Student: The target is thiol peroxidase from Mycoplasmopsis synoviae: MKVKFGDKELTLNGLAPKHGDKVEAKGALAGSFDQVKFDNKGKMTVLSTFPSIDTKVCDLQVGKLAHLSEKYTDFNFVSFSLDLPPALADYKANHPTGRVEMYSDYFDKKTVSSLGMLINELQLATRAVFVLDKENKLVYSEVKDQVKDQVDFDALEEVLKKY

The starting nanobody is: QVQLQESGGGLVQAGGSLRLSCAASGRTFSRYNMGWFRQAPGKEREFVTAITAIGGSTNYADSVKGRFTISRDNAKNTAYLQMNSLKPEDTAVYYCAGSPFPILGDEEFYDYWGQGTQVTVSS

Modelled complex:
């Protein structure tokens, strides 16, 4: 699967999950190197990916997720990126992240790669958002064709309103 | 995340030297790869040199190898470009840029840019 980064064409490691596919995720929470399996605690989940918290587009994405996480408290909000856990901890300490739990997939990249969201040329996650039901099955996805373009948060919120 | 400001540009005679500075504001400078690009009148902006955040590895365009040296001082949140043996073809606006991405020679991967400083090399 191909994506754009500005004028460059890059490749994803696989295909996005299909509607109804079960998604399993793990990583290191901000500030920890321990690998933890994501547990949805019986709630629906917004799961988002992005290349690096150190870019403008990713920073805005987390800010929008943080806002929604305070409005839709019946949902988990989680992010996966290849940023190291100390960088994520520093970000959380200096930015409003709301209820977003920020995971690093640095160790083996398996959460990002199992979603088909790994950019081969960068070894970083592409920009995407997924909504999972209470059984971690996919009910919504947006994978950006242009990595530099922001997630459609209006479309995402319309989905969240249905549940 | 960072805001970048170049300084040290000016007029210099061919064969001379200049040192450009790129001062960063913000708290994340040490996580960015730093690059220098330049744009001569009527030309597209081109890669000059970059230095990685981790390990301090450097990369130079062929046209400047042996004459230009990039360095960084994370304690001062500053990147530097030492330009020696300057030639009239080095005349350009010089831009510093920052990127968290590992691709150093392509401006599409730089997220943060300074406003540029003019370097003019007279014969």
């Amino acid at each position: 699967m191909k994506v754009k980064f500005g004028d460059k064409e890059l490749t994803l490691n696989g295909l996005a999950p299909k509607h109804g596919d079960k998604v399993e995720a793990k990583g290191a929470l901000a500030g920890s190197f321990d690998q933890v399996k994501f547990d949805n605690k019986g709630k629906m989940t917004v799961l988002s990916t992005f290349p690096s918290i150190d870019t403008k587009v990713c920073d805005l994405q987390v800010g929008k997720l943080a806002h929604l996480s305070e409005k839709y408290t019946d949902f988990n909000f989680v992010s996966f990126s290849l940023d190291l856990p100390p960088a994520l901890a520093d970000y959380k300490a200096n930015h409003p992240t709301g209820r977003v739990e920020m995971y690093s997939d640095y160790f083996d990249k398996k959460t990002v790669s199992s979603l088909g969201m790994l950019i081969n040329e960068l070894q970083l996650a592409t920009r995407a958002v997924f909504v999972l039901d209470k059984e971690n099955k996919l009910v919504y996805s947006e994978v950006k064709d242009q990595v530099k373009d922001q997630v459609d948060f209006d479309a995402l919120e319309e989905v969240l309103k249905k549940y | 995340q960072v805001q970048l400001q170049e300084s040290g540009g000016g007029l210099v005679q061919a064969g001379g030297s200049l040192r450009l500075s790129c001062a960063a504001s913000g708290r994340t400078f040490s996580r960015y790869n730093m690059g220098w690009f330049r744009q001569a009148p009527g030309k597209e902006r081109e890669f000059v040199t970059a230095i990685t955040a981790i390990g301090g590895s450097t990369n130079y365009a062929d046209s400047v190898k042996g004459r230009f040296t990039i360095s960084r001082d994370n304690a001062k949140n500053t990147a530097y470009l030492q330009m020696n043996s300057l030639k009239p073809e080095d005349t350009a606006v010089y831009y510093c840029a920052g990127s968290p991405f590992p691709i150093l020679g392509d401006e599409e991967f730089y997220d943060y840019w300074g406003q540029g400083t003019q370097v003019t090399v007279s014969s």

Tutor: All structures and binding effects here are computed predictions, not laboratory measurements.

Student: Numbering sequentially along each chain, how does the binder change Asp106Gln fare against the starting design?

Tutor: It is predicted to fare worse. In CDR3, Asp106 forms a salt bridge with target Lys8, while neutral glutamine offers only a hydrogen bond. Binder Glu108 also loses its bridge to target Lys148, so weaker charge pairing probably explains the decline.

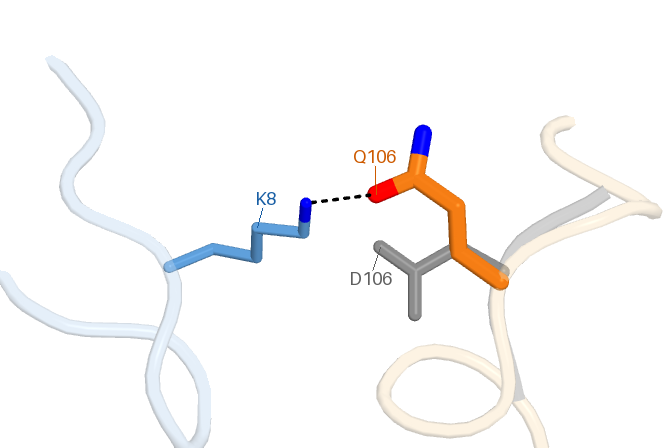
Asp106Gln is shown beside target Lys8, with the old side chain gray, the new one orange and the target blue. The close-ups each come from a single predicted structure, whose polar contacts are dashed; the text goes by what most predictions agree on, which may be fewer bonds.

Student: Does Gly105Asp bind less or more avidly?

Tutor: More avidly, by prediction, so it becomes the parent for further changes. Neither residue at this CDR3 position touches the target steadily, so contacts don't explain the gain. Replacing flexible glycine might steady the loop.

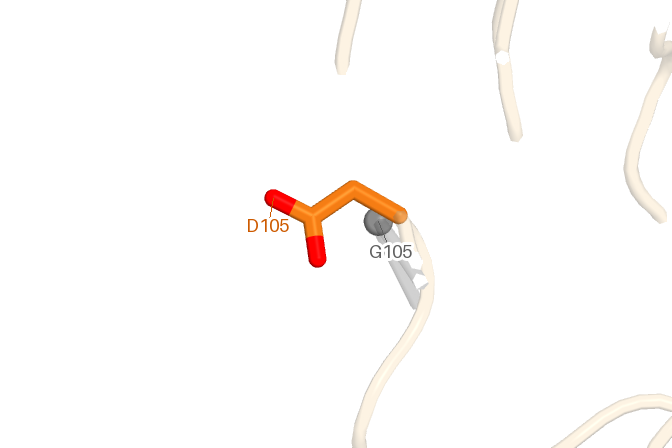
Gly105Asp is shown with no target residue close enough to draw.

Student: Should I prioritize Pro100Tyr?

Tutor: No, predicted binding falls sharply. Pro100 in CDR3 nestles against target Ser52, Asp54 and Thr55. With tyrosine, no reliable bound arrangement emerges, which suggests that this spot needs proline's compactness or rigid backbone.

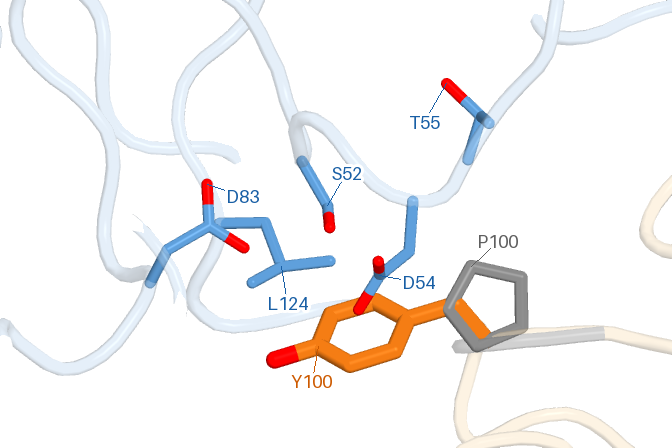
Pro100Tyr is shown with target Ser52, Asp54 and Thr55.

Student: What would you anticipate from Pro100His with Glu108Asn?

Tutor: A large decline in predicted binding, with the binder's placement uncertain. Besides removing the proline, this trial removes the CDR3 charge that pairs with target Lys148. Either loss could be responsible.

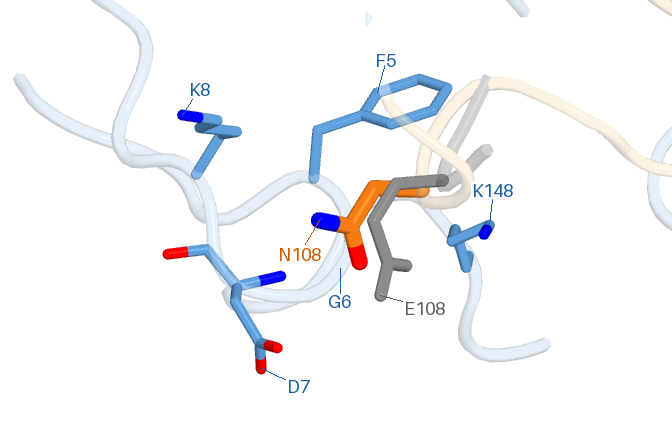
Glu108Asn is shown with target Asp7, Lys8 and Lys148.

Student: Tell me whether Thr28Gly with Phe101Tyr affects binding.

Tutor: It seems to: modelled binding improves, and both changes join the parent. Thr28 in CDR1 only grazes target Asp54 and Asp90, and glycine makes no lasting contact. In CDR3, Tyr101 keeps phenylalanine's contacts with target Phe5, Pro51, Thr55 and Leu124 and adds Leu122, although binder Asp111 stops resting against target Lys56. Fuller coverage of this largely hydrophobic patch may help, but neither change is tested alone.

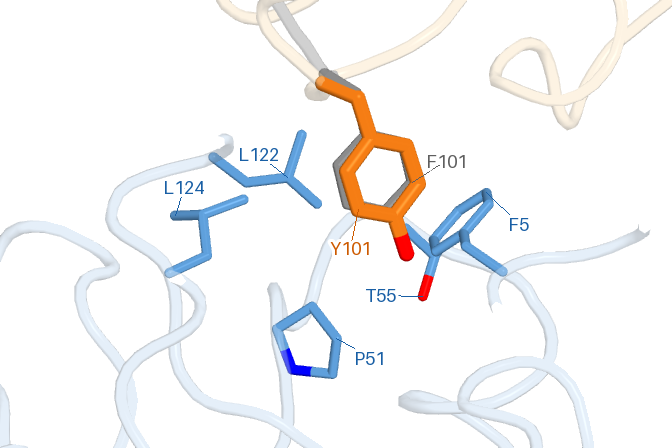
Phe101Tyr is shown with target Phe5, Pro51, Thr55, Leu122 and Leu124.

Student: How does Ile103Thr fare compared with the parent?

Tutor: It fares worse in the predictions. Ile103 in CDR3 leans on target Leu122, which the smaller, polar threonine hardly reaches. That leucine probably prefers a nonpolar neighbor.

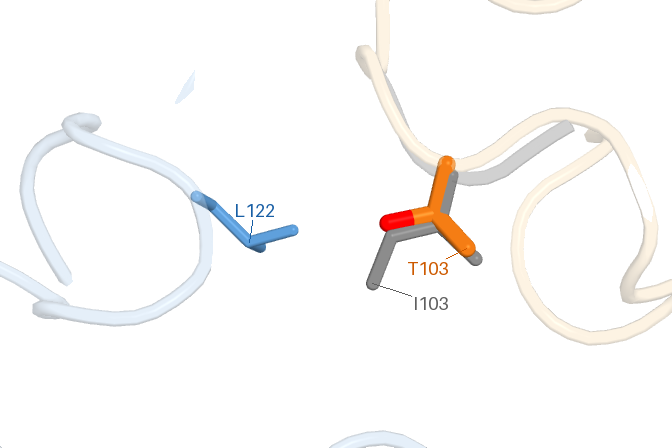
Ile103Thr is shown beside target Leu122.

Student: Does Arg27Gly with Tyr32Met bind less or more avidly?

Tutor: Less avidly, as computed. In CDR1, Arg27 forms a salt bridge with target Asp90 and lies against Asn94, while binder Tyr32 touches target Asp54 and hydrogen-bonds to its backbone. Neither replacement keeps a stable contact, and this trial alone cannot say which loss matters.

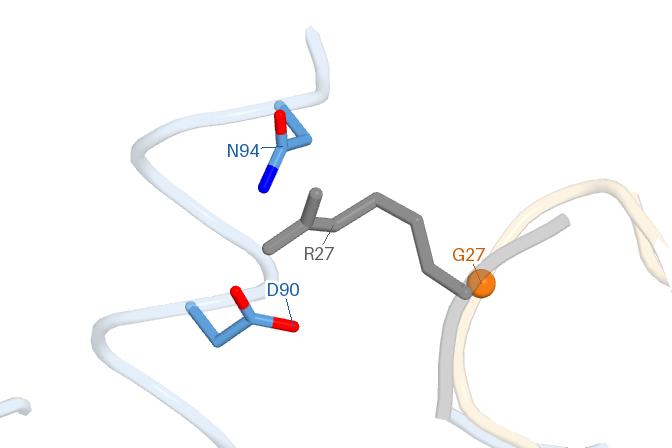
Arg27Gly is shown with target Asp90 and Asn94.

Student: Should I prioritize Arg27Tyr with Asp106Ala?

Tutor: No, deprioritize it; expected binding falls. Tyr27 hydrogen-bonds to target Asp90 and lies along Asn94 and His95, while binder Ala106 scarcely reaches target Lys8. Packing also shifts elsewhere. Both changes remove a salt bridge, and the new contacts apparently cannot make up for the losses.

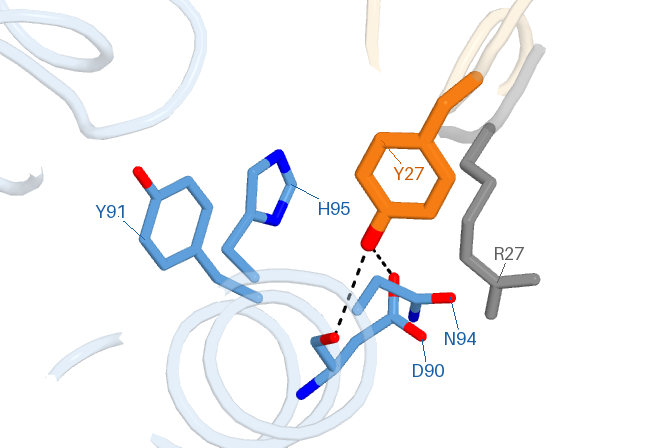
Arg27Tyr is shown with target Asp90, Tyr91, Asn94 and His95.

Student: What outcome would you anticipate for Asp111Pro?

Tutor: Essentially no change in predicted binding, so the parent stays. Asp111 in CDR3 touches target Thr55 and makes backbone hydrogen bonds with Lys56, whereas proline only brushes Thr55. New contacts elsewhere, including binder Phe109 against target Leu10, may compensate.

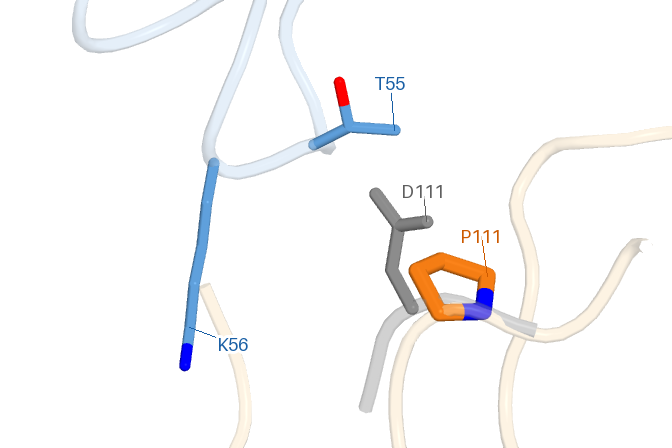
Asp111Pro is shown with target Thr55 and Lys56.

Student: Tell me whether Tyr32His with Tyr101Trp affects binding.

Tutor: It seems to: computed binding weakens greatly. Both new rings keep their predecessors' target partners, so their own contacts don't explain it. However, binder Pro100 loses target Ser52, and binder Asp111 loses target Thr55 and a hydrogen bond to Lys56. The larger tryptophan may displace CDR3, though histidine could also contribute.

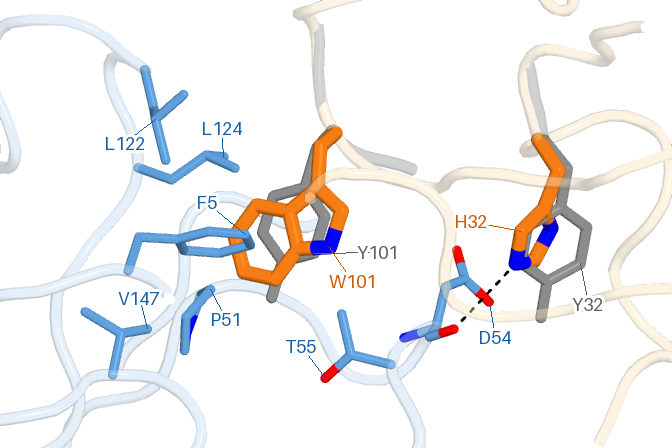
Tyr32His and Tyr101Trp are shown with target Phe5, Pro51, Asp54, Thr55, Leu122 and Leu124.

Student: How does Tyr32Met fare on its own?

Tutor: About equally, by prediction, and it isn't carried forward. Methionine gives up tyrosine's contacts with target Asp54, so these look dispensable. That points to Arg27Gly as the likelier cause of the decline when the two are combined.

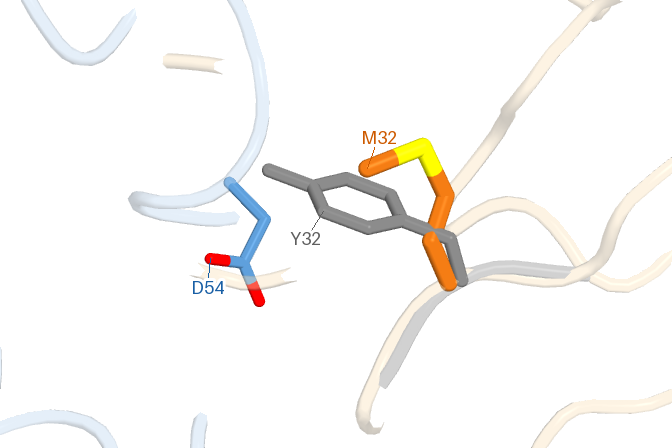
Tyr32Met is shown beside target Asp54.

Student: Does Tyr32Arg with Tyr101Trp bind less or more avidly than the parent?

Tutor: Far less avidly in the predictions, which give no dependable complex to inspect. Both trials containing Trp101 do badly, while binder position 32 tolerates methionine. I therefore suspect that tryptophan is too bulky for the hydrophobic patch, although no variant isolates it.

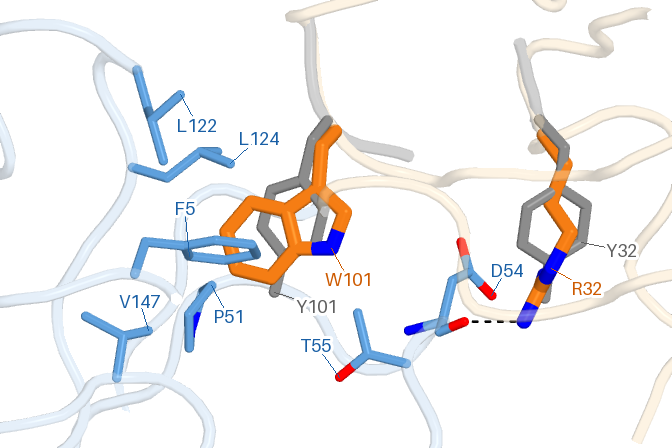
Tyr32Arg and Tyr101Trp are shown with target Phe5, Pro51, Asp54, Thr55, Leu122 and Leu124.

Student: Should I prioritize Tyr112Asn?

Tutor: No particular reason; predicted binding is about the same, and the parent keeps tyrosine. At the end of CDR3, Tyr112 hydrogen-bonds to the backbone of target Asp54 and Lys56 and rests against that lysine. Asparagine only skims it, but binder Gln1 now contacts the same lysine, perhaps offsetting the loss.

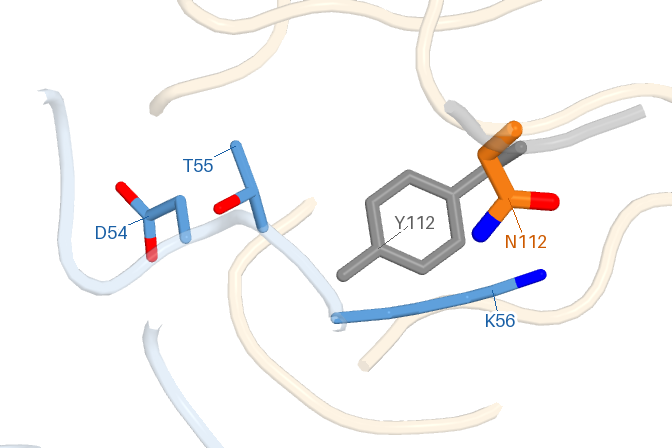
Tyr112Asn is shown with target Asp54, Thr55 and Lys56.

Student: What would you anticipate from Asp111Glu?

Tutor: A predicted improvement, which makes this the new parent. The longer glutamate keeps the charge, the contact with target Thr55 and one hydrogen bond to Lys56. Binder Glu108 gains contact with target Lys8, while binder Tyr112 loses its hydrogen bond to target Lys56. The Lys8 contact also appears in trials that bring no gain, so the contacts give no clear explanation.

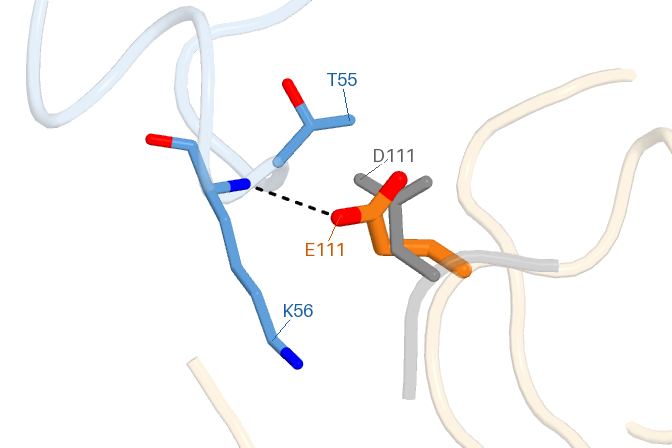
Asp111Glu is shown with target Thr55 and Lys56.

Student: Tell me whether Glu108Phe affects binding.

Tutor: It seems to: modelled binding weakens greatly. Phenylalanine still touches target Lys8 and keeps the backbone hydrogen bond to Lys148, but cannot form glutamate's salt bridge with the latter. That pairing appears to outweigh any repulsion from nearby target Asp7, and a greasy ring probably suits these charged surroundings poorly.

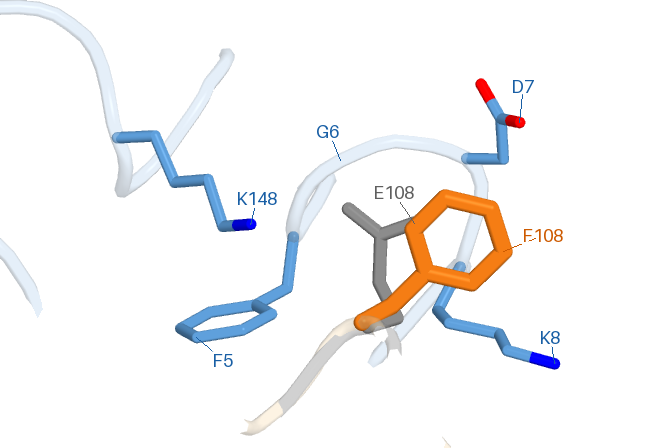
Glu108Phe is shown with target Asp7, Lys8 and Lys148.

Student: How does Ile103Val fare against the parent?

Tutor: It is predicted to fare about equally, and isoleucine stays. Like threonine, valine makes only glancing contact with target Leu122. Since the two are similar in size, threonine's penalty more likely comes from polarity than from shorter reach.

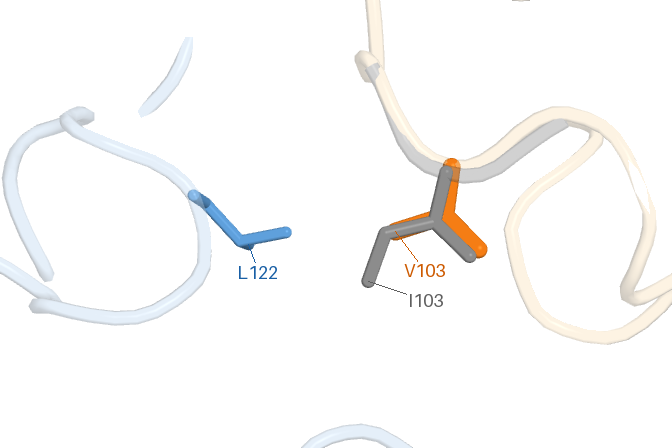
Ile103Val is shown beside target Leu122.

Student: Does Pro100Glu bind less or more avidly?

Tutor: Far less avidly, as modelled. Glutamate hydrogen-bonds to target Ser52, but loses proline's contact with Thr55 and brings a negative charge near target Asp54 and Asp83. Repulsion may contribute, but every variant lacking this proline does badly, which suggests that its shape or rigidity matters too.

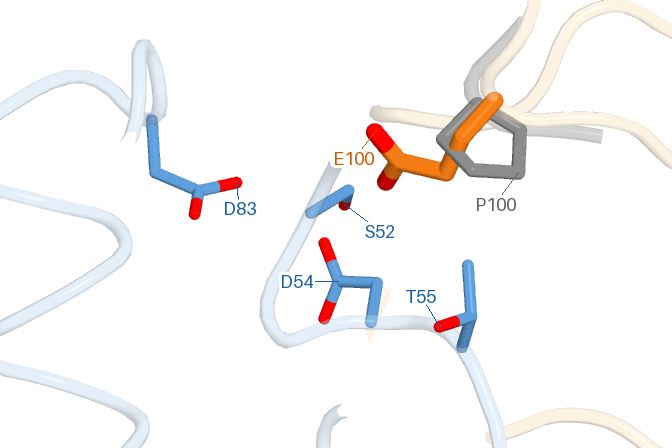
Pro100Glu is shown with target Ser52, Asp54, Thr55 and Asp83.

Student: Which design is best overall?

Tutor: The one carrying Thr28Gly, Phe101Tyr, Gly105Asp and Asp111Glu. It is predicted to bind far better than the start, with a confidently modelled interface. Its sequence is: QVQLQESGGGLVQAGGSLRLSCAASGRGFSRYNMGWFRQAPGKEREFVTAITAIGGSTNYADSVKGRFTISRDNAKNTAYLQMNSLKPEDTAVYYCAGSPYPILDDEEFYEYWGQGTQVTVSS

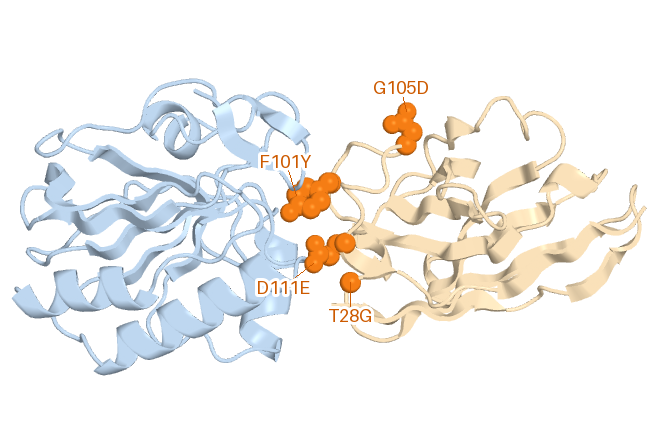
The final complex shows the target in pale blue and the binder in pale orange, with changed side chains as orange spheres.

Student: What does this target want from a binder?

Tutor: The predictions favor a closely fitted CDR3 core. That means proline at 100, tyrosine or phenylalanine at 101 on the hydrophobic patch, and nonpolar isoleucine or valine at 103 beside target Leu122. Binder Pro102 and Phe109 also cover that leucine, though neither is varied.

Around the core, they favor complementary charges: acids at binder 106 and 108 for target Lys8 and Lys148, and probably arginine at binder 27 for target Asp90. Binder Arg31, also unvaried, pairs with target Asp54 and Asp90. Aspartate at binder 105 and glutamate at 111 help for unclear reasons, while 32 and 112 each tolerate a replacement that sheds contacts.

The predictions argue against replacing Pro100, putting a polar residue at 103, giving up the salt bridges and, probably, enlarging 101 to tryptophan.